The starting design is an 89-residue minibinder that lays its second and third helices against an NlpC/P60 family protein from Alphaproteobacteria.

Target sequence: MNDIPWIDAAGAAMWALVERYTGRVGYKGGVKASGLNDDPAVIDCSGWTARLLSAGMAAANREAGRPVFSSEEQAAVHTWSDRLIENLERRSGVILTGGHITVAGLPPYATIGLQQGGGAWAKNHPRPRGITHVVQVVHRPGDHAPYVSEAQGMTKPYGLRLTPLAEWIEQTRDDLKPDKAWAVTPFAGSGFDCR

Starting design: VTLDLSRASPQAREYFRTAADLYREMGGGPLDEDALEEFSDRARVAVYRALNASGFADAEEAFDVLTSVIDLAEEGNSAEIERILEQLR

Co-folded model of the target and the binder:
């Protein structure tokens, strides 16, 4: 799928975390990557997504032997779901909305933000798009088959879940609407476009 | 959140010191919401700059340390940050 070595390295780093933790980490709102060290381990949606993206960017820089992601680009990987989507959109200049979030339409490694409600906790910080859930597209090494990795507390079993992208889209179709869902690519603007 | 750096590499300890020294510069006690956001943003930049300058040494530890310091600050647990700083002296 990708013929740029550092993008493949980013993907491999994310997949390694998916293999290490999927099915073994519970959900707890407000808990970020430090929750992976708890017993039992827990994390929330944006904490997990940020952990994946940060690992990917660090791996890309190491593979390239230079910061293909600047320190500022790495710092833009925020642990507030709406801020994360906003920051990635600002970097890439590209955002897809609801109906364009399809298997064929998504760029590799898309980060997807959703309005799924949240009650009082959804007011805990500014959310211009009302985004309360965020998930990360990852790709299986070898065949690059796309999956959605997410930490979620909505349906049992709660926690880290890995779902084939086509199945995730079908399960999520009621939320994949223009004013409820947004997808960005975290790796645009990093030199991926081969300038 | 409890962070144990007793077995951490010298580079991972330096990532902690980078974030913790910034926390001290900003007052070293409970931070209000605006100050926490500022600390979080500045700490991320500082640690990622140190990581890139180190030739990408201990990248997973850099992330783990960074997120732990930010979480401790958000929990109001400045005492744990100070305890670890003293342990690392």
């Amino acid at each position: 799928m990708n013929d740029i070595p550092w993008i493949d390295a980013a993907g491999a780093a994310m997949w390694a975390l998916v293999e290490r933790y999927t099915g073994r980490v519970g959900y707890k709102g407000g808990v970020k990557a430090s929750g992976l060290n708890d017993d039992p381990a827990v994390i929330d949606c944006s904490g997990w997504t940020a952990r994946l993206l940060s690992a990917g960017m660090a791996a890309a820089n190491r593979e390239a032997g230079r910061p293909v992601f600047s320190s500022e680009e790495q710092a833009a990987v925020h642990t507030w779901s709406d801020r994360l989507i906003e920051n990635l959109e600002r970097r890439s200049g590209v955002i897809l909305t609801g109906g364009h979030i399809t298997v064929a339409g998504l760029p590799p490694y898309a980060t997807i933000g959703l309005q799924q409600g949240g009650g009082a906790w959804a007011k805990n910080h500014p959310r211009p798009r009302g985004i309360t859930h965020v998930v990360q597209v990852v790709h299986r090494p070898g065949d690059h088959a796309p999956y959605v990795s997410e930490a979620q507390g909505m349906t049992k079993p709660y926690g880290l879940r890995l779902t084939p992208l086509a199945e995730w889209i079908e399960q999520t179709r009621d939320d994949l609407k223009p004013d409820k869902a947004w997808a960005v690519t975290p790796f645009a603007g990093s030199g991926f476009d081969c300038r | 959140v409890t962070l144990d750096l007793s077995r951490a590499s010298p580079q991972a300890r330096e990532y902690f010191r980078t974030a913790a020294d910034l926390y001290r510069e900003m007052g070293g006690g409970p931070l209000d919401e605006d100050a926490l956001e500022e600390f979080s943003d500045r700490a991320r930049v500082a640690v990622y700059r140190a990581l890139n300058a180190s030739g990408f040494a201990d990248a997973e530890e850099a992330f783990d340390v960074l997120t732990s310091v930010i979480d401790l600050a958000e929990e109001g647990n400045s005492a744990e940050i100070e305890r670890i700083l003293e342990q690392l002296r």

The binder's helix 2 runs along the target from Ser71 to Arg83, while helix 3 meets target Ala33, Ser34, Arg51 and Ser54. The loop between them rests near target Arg62. All structures and outcomes here are inferred by computation, and none has been measured.

## Candidate 1: Ala57 to Gly

Binder Ala57, in the connecting loop, has no stable contact with the target. What happens when it becomes Gly?

Prediction: The candidate ranks far higher, and the change is carried forward. The backbone of Gly57 hydrogen-bonds to target Arg62, and binder Phe56 now packs against target Pro67. Glycine's backbone freedom probably lets the loop settle closer.

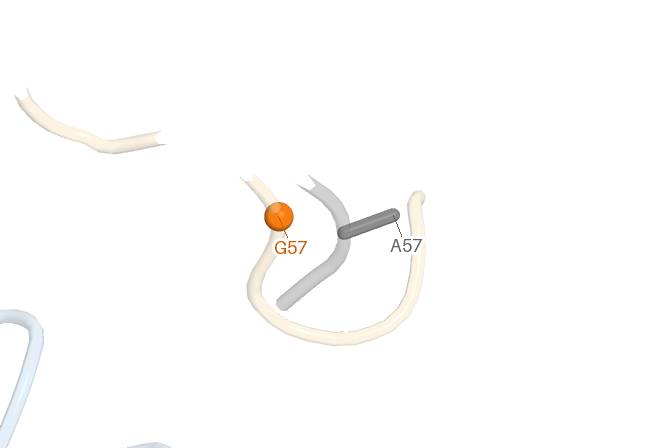
Ala57 to Gly, with the old side chain gray and the new residue orange; target residues, blue in close-ups, are too distant to appear here. The close-ups each come from a single predicted structure, whose polar contacts are dashed; the text counts only contacts that most of the models share.

## Candidate 2: Tyr48 to Thr

On binder helix 2, Tyr48 hydrogen-bonds to target Ser54 and lies against Ser71, Gln74 and Ala75. Can Thr, which also has a hydroxyl, stand in?

Prediction: The calculation strongly disfavors Thr and cannot place the binder reliably. A hydroxyl so near the backbone probably falls short of target Ser54, and the ring's packing surface is gone. Tyr48 stays.

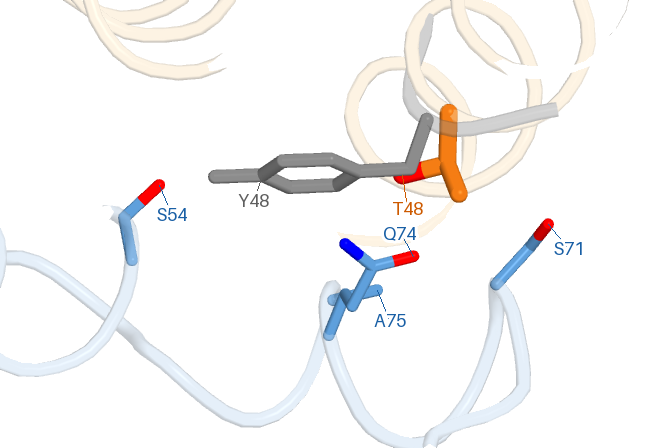
Tyr48 to Thr, overlaid on the earlier pose, with target Ser54, Ser71, Gln74 and Ala75.

## Candidate 3: Tyr48 to Asn

Binder Tyr48 has mostly polar partners in target Ser54, Ser71 and Gln74. How does the amide of Asn fare among them?

Prediction: It ranks far lower and is dropped. No dependable bound arrangement emerges, which suggests that hydrogen-bonding ability alone cannot replace the ring's size and reach.

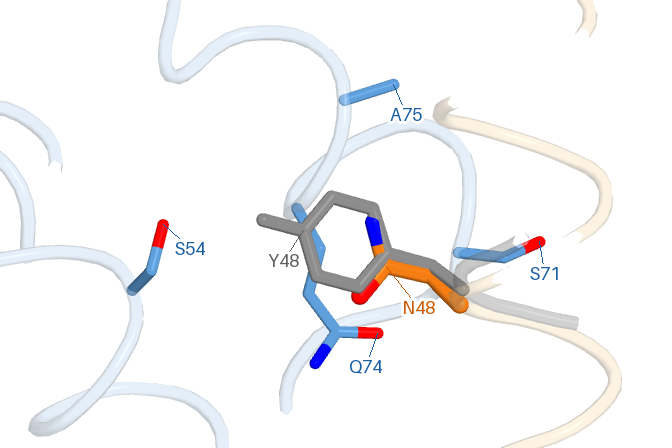
Tyr48 to Asn, beside target Ser54, Ser71, Gln74 and Ala75.

## Candidate 4: Glu74 to Ala

In the best design so far, Glu74 on helix 3 hydrogen-bonds to target Trp80. What follows from changing it to helix-friendly Ala?

Prediction: Predicted binding is weaker, so Glu74 remains. Ala makes no lasting target contact, and the likely cost is the missing acceptor for the tryptophan's ring NH.

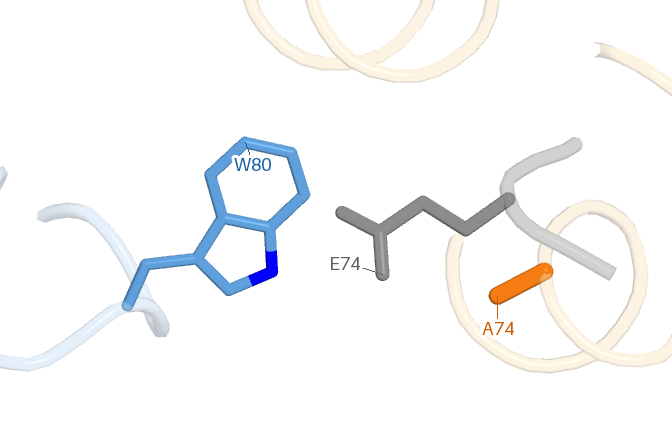
Glu74 to Ala, with target Trp80.

## Candidate 5: Glu60 to Asp

Glu60 on binder helix 3 forms salt bridges with target Arg20 and Arg51 and packs against the latter. Does Asp, with the same charge, serve equally?

Prediction: The change is predicted to be deleterious and is not kept. Asp retains only the bridge to target Arg51. Being a methylene shorter, it apparently cannot reach Arg20 as well.

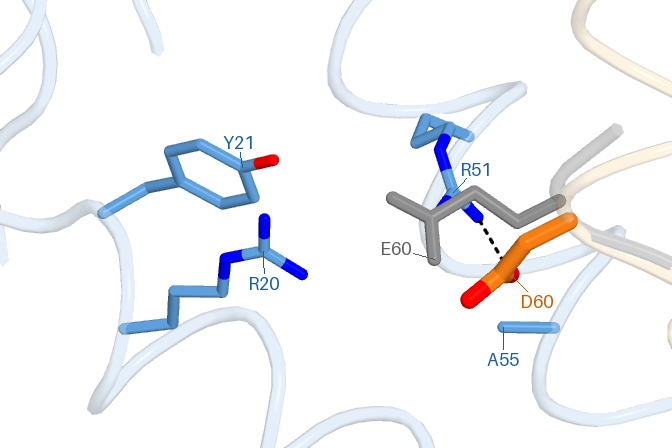
Glu60 to Asp, with target Arg20, Tyr21, Arg51 and Ala55.

## Candidate 6: Arg44 to Leu

Arg44 on binder helix 2 rests on target Ala75 and hydrogen-bonds to Thr79 and the backbone of Val77. How does hydrophobic Leu compare?

Prediction: Leu ranks far lower, and Arg44 stays. It packs against target Ala75 and His78 but has no side-chain donor. That packing seems a poor exchange for the guanidinium group's hydrogen bonds.

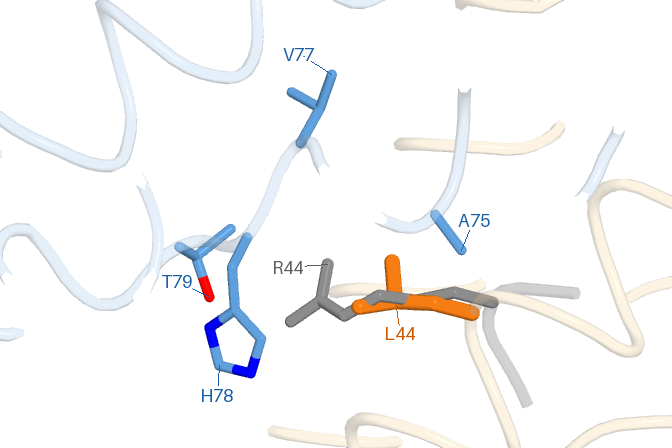
Arg44 to Leu, with target Ala75, Val77, His78 and Thr79.

## Candidate 7: Tyr48 to Ala

Binder Tyr48 spans from target Ser54 to Ser71, Gln74 and Ala75. What if it is trimmed to Ala?

Prediction: Predicted binding is much weaker, and the candidate is set aside. Ala still touches target Ser71 and Gln74 but loses Ser54 and Ala75, while binder Arg49 loses its backbone hydrogen bond to target Ser71. A methyl group presumably leaves much of the site empty.

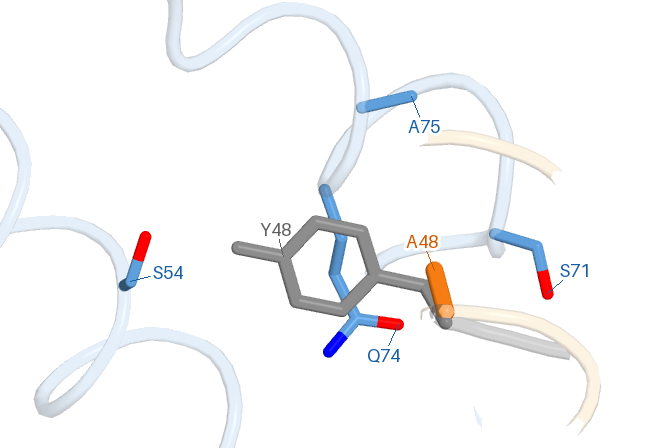
Tyr48 to Ala, among target Ser54, Ser71, Gln74 and Ala75.

## Candidate 8: Asp71 to Tyr

Asp71 on binder helix 3 only grazes target Lys32. What does the larger Tyr do here?

Prediction: It is disfavored by the calculation and is not adopted. The ring finds no stable partner, and removing a negative charge near the target lysine may forfeit some attraction.

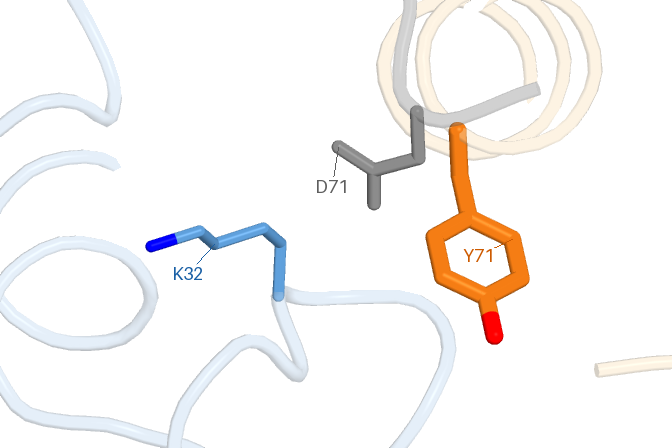
Asp71 to Tyr, near target Lys32.

## Candidate 9: Tyr48 to Gly

Gly removes the side chain with which binder Tyr48 meets target Ser54, Ser71, Gln74 and Ala75. How does the design respond?

Prediction: The change is predicted to be strongly deleterious and is discarded. The binder's position becomes uncertain. The missing ring is the likeliest cause, and glycine may also loosen the helix.

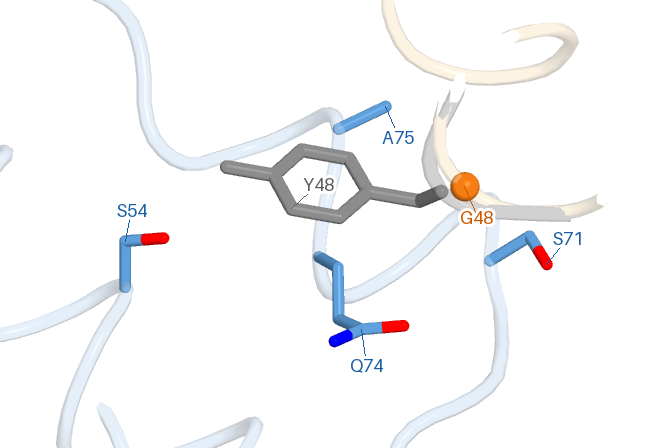
Tyr48 to Gly, overlaid on the earlier pose, with target Ser54, Ser71, Gln74 and Ala75.

## Candidate 10: Arg44 to Val

Binder Arg44 touches target Ala75 and hydrogen-bonds to Val77 and Thr79. Can compact, branched Val take its place?

Prediction: The calculation heavily disfavors Val, so Arg44 is retained. Like Leu, Val packs against target Ala75 and His78 without the hydrogen bonds, pointing to a shared cause. Elsewhere, binder Tyr48 gains a hydrogen bond to target His78, but the losses include binder Glu37's salt bridge to target Arg83.

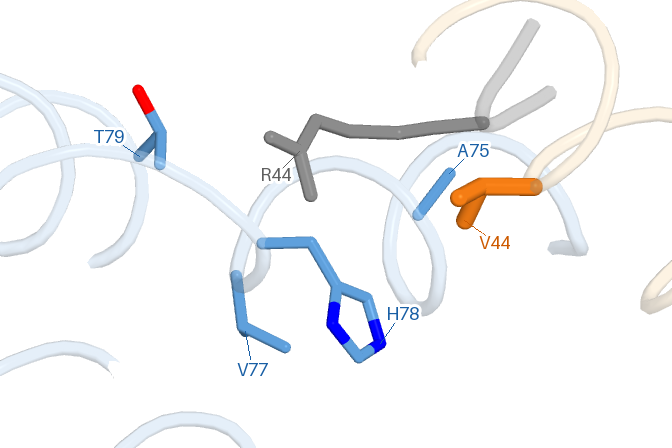
Arg44 to Val, beside target Ala75, Val77, His78 and Thr79.

## Candidate 11: Leu51 to Tyr

Leu51 on binder helix 2 makes no consistent target contact. What comes of changing it to Tyr?

Prediction: The candidate ranks higher and becomes the best design so far. Tyr51 brushes target Ala58 and Gln74, and binder Asp71 now packs against target Lys32, although binder Arg49 and Phe56 lose contacts. The ring may fill space at the interface edge, but such light contacts do not clearly explain the gain.

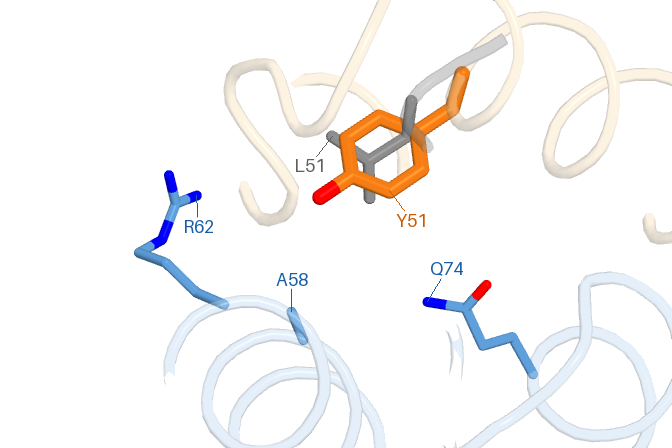
Leu51 to Tyr, with target Ala58, Arg62 and Gln74.

## Candidate 12: Ala50 to Val

Next door on helix 2, binder Ala50 has no regular partner on the target. Does the extra bulk of Val matter?

Prediction: The change is predicted to be roughly neutral and is not carried forward. Binder Tyr48 gains a backbone hydrogen bond to target Ser71, but Val itself stays out of the interface, which probably accounts for the similar ranking.

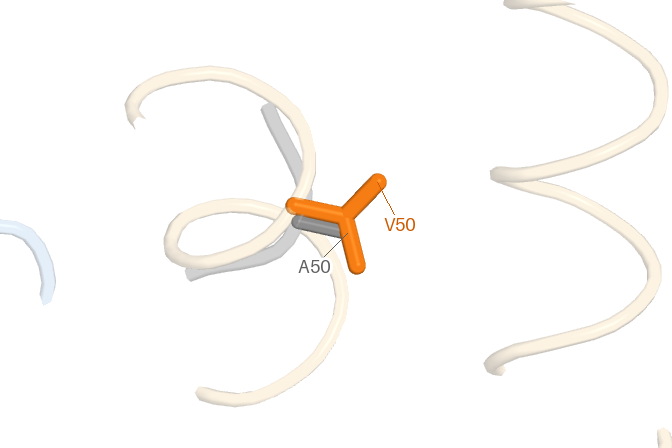
Ala50 to Val, with no target residue near enough to draw.

## Candidate 13: Asp71 to Glu

Binder Asp71 now lies against target Lys32. What is the effect of lengthening it to Glu?

Prediction: Predicted binding is stronger, and Glu71 joins Gly57 and Tyr51 in the best design so far. Still packed against target Lys32, it hydrogen-bonds to the backbone of Lys32, Ala33 and Ser34 and to the Ser34 side chain. The added methylene appears to bring the carboxylate within reach of this loop's NH groups.

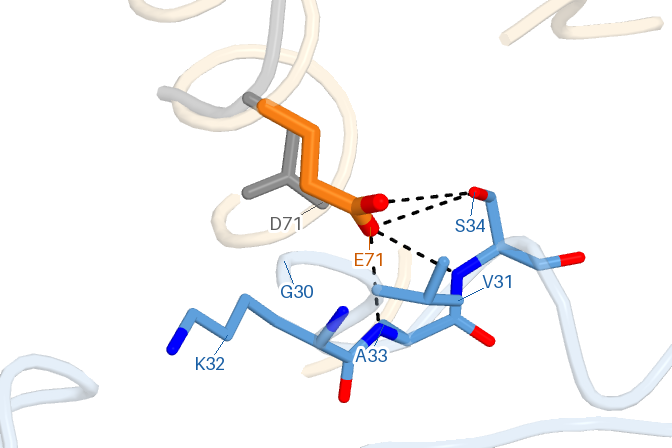
Asp71 to Glu, with the target loop from Gly30 to Ser34.

## Candidate 14: Ser40 to Tyr

Ser40 on binder helix 2 hydrogen-bonds to target His78. How does Tyr fare in its place?

Prediction: It ranks far lower, so Ser40 stays. Tyr packs against target His78 and hydrogen-bonds to Thr79 instead. Binder Phe56 and Glu60 gain packing, but Glu71 loses its bonds to the backbone of target Ala33 and Ser34. The bulky ring may shift the binder off that loop.

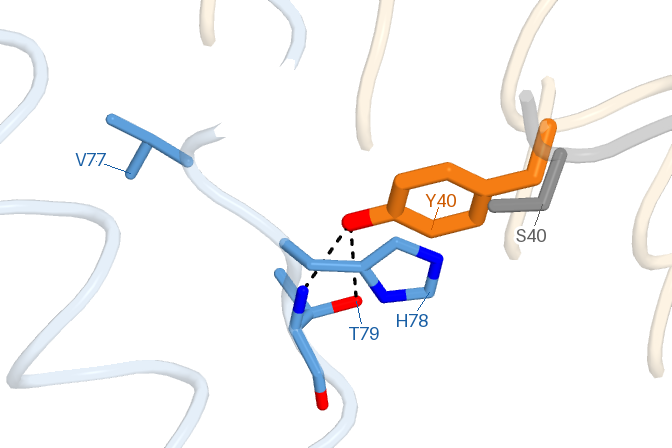
Ser40 to Tyr, with target Val77, His78 and Thr79.

## Candidate 15: Tyr48 to Glu

Binder Tyr48 hydrogen-bonds to target Ser54 and, through backbone, to Ser71, while packing against Ser71, Gln74 and Ala75. Can long, flexible Glu fill the role?

Prediction: Glu is strongly disfavored by the calculation and is dropped. No convincing complex is found. Again the ring is missing, and burying a charge probably adds to the cost.

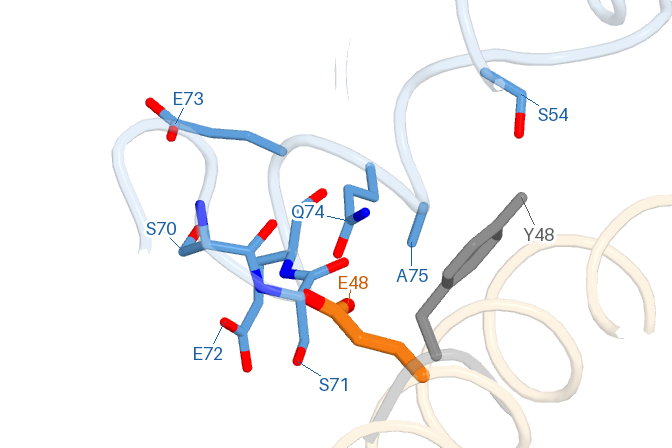
Tyr48 to Glu, overlaid on the earlier pose, with target Ser54 and Ser70 through Ala75.

## Candidate 16: Ala59 to Ile

Ala59 on binder helix 3 makes only glancing contact with target Ala58. What does the larger Ile bring?

Prediction: The ranking is about the same, and Ala59 remains. Ile packs against target Ser54 and Ala58, while binder Phe63 loses its contact with Ser54. The gain and loss plausibly cancel.

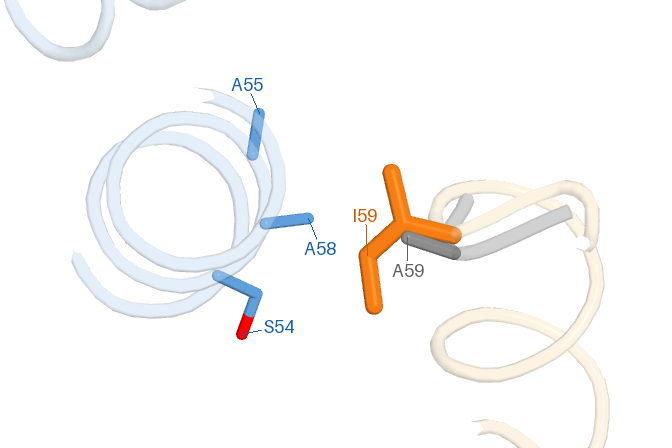
Ala59 to Ile, with target Ser54, Ala55 and Ala58.

## Candidate 17: Asn52 to Glu

Asn52 on binder helix 2 hydrogen-bonds to target Ser71 and Gln74. What happens with Glu?

Prediction: Predicted binding is far weaker, so Asn52 is kept. Glu holds target Ser71 but loses Gln74. Despite some new packing elsewhere, binder Tyr48 loses its bond to target Ser54, and binder Glu60 its bridge to target Arg20. A longer side chain that cannot donate hydrogen bonds may push the interface out of register.

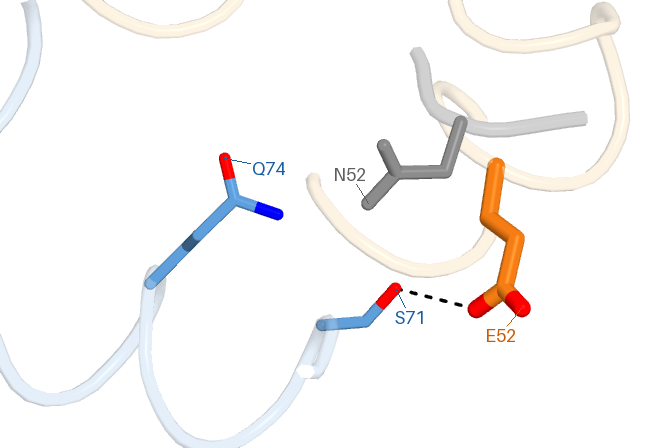
Asn52 to Glu, with target Ser71 and Gln74.

## The final design

The best design overall is candidate 13, which combines Ala57 to Gly, Leu51 to Tyr and Asp71 to Glu. It ranks far higher than the start, and its interface is predicted with confidence.

Final sequence: VTLDLSRASPQAREYFRTAADLYREMGGGPLDEDALEEFSDRARVAVYRAYNASGFGDAEEAFDVLTSVIELAEEGNSAEIERILEQLR

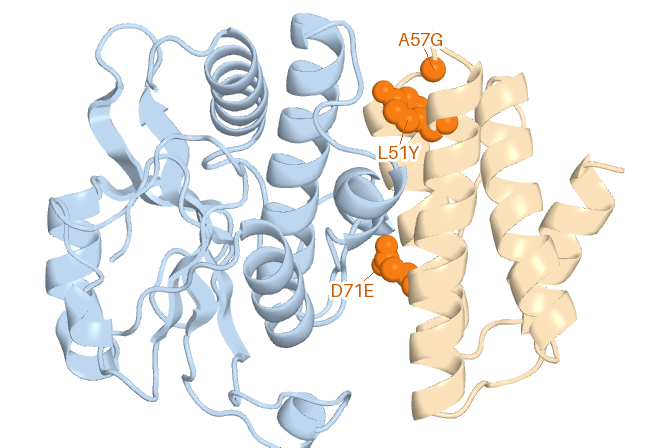
The final complex, with the target pale blue, the binder pale orange and the side chains that differ from the start as orange spheres.

## What the target wants

On binder helix 2, the predictions favor Tyr48 reaching target Ser54, Arg44 hydrogen-bonding to target Val77 and Thr79, the neutral amide of Asn52 beside target Ser71 and Gln74, and a small Ser40 at target His78. Every replacement tried at these positions ranks far lower.

On helix 3, they favor long acidic side chains: Glu60 for target Arg20 and Arg51, Glu71 for the target loop from Lys32 to Ser34, and Glu74 for target Trp80. Flexible Gly57 in the binder's loop and aromatic Tyr51 at the edge are also favored, while the extra bulk tried at binder positions 50 and 59 makes little difference.

The predictions argue against removing the ring at binder position 48, trading Arg44's hydrogen bonds for hydrophobic packing, shortening Glu60 or Glu74, placing Glu at 52, and putting Tyr at 40 or 71.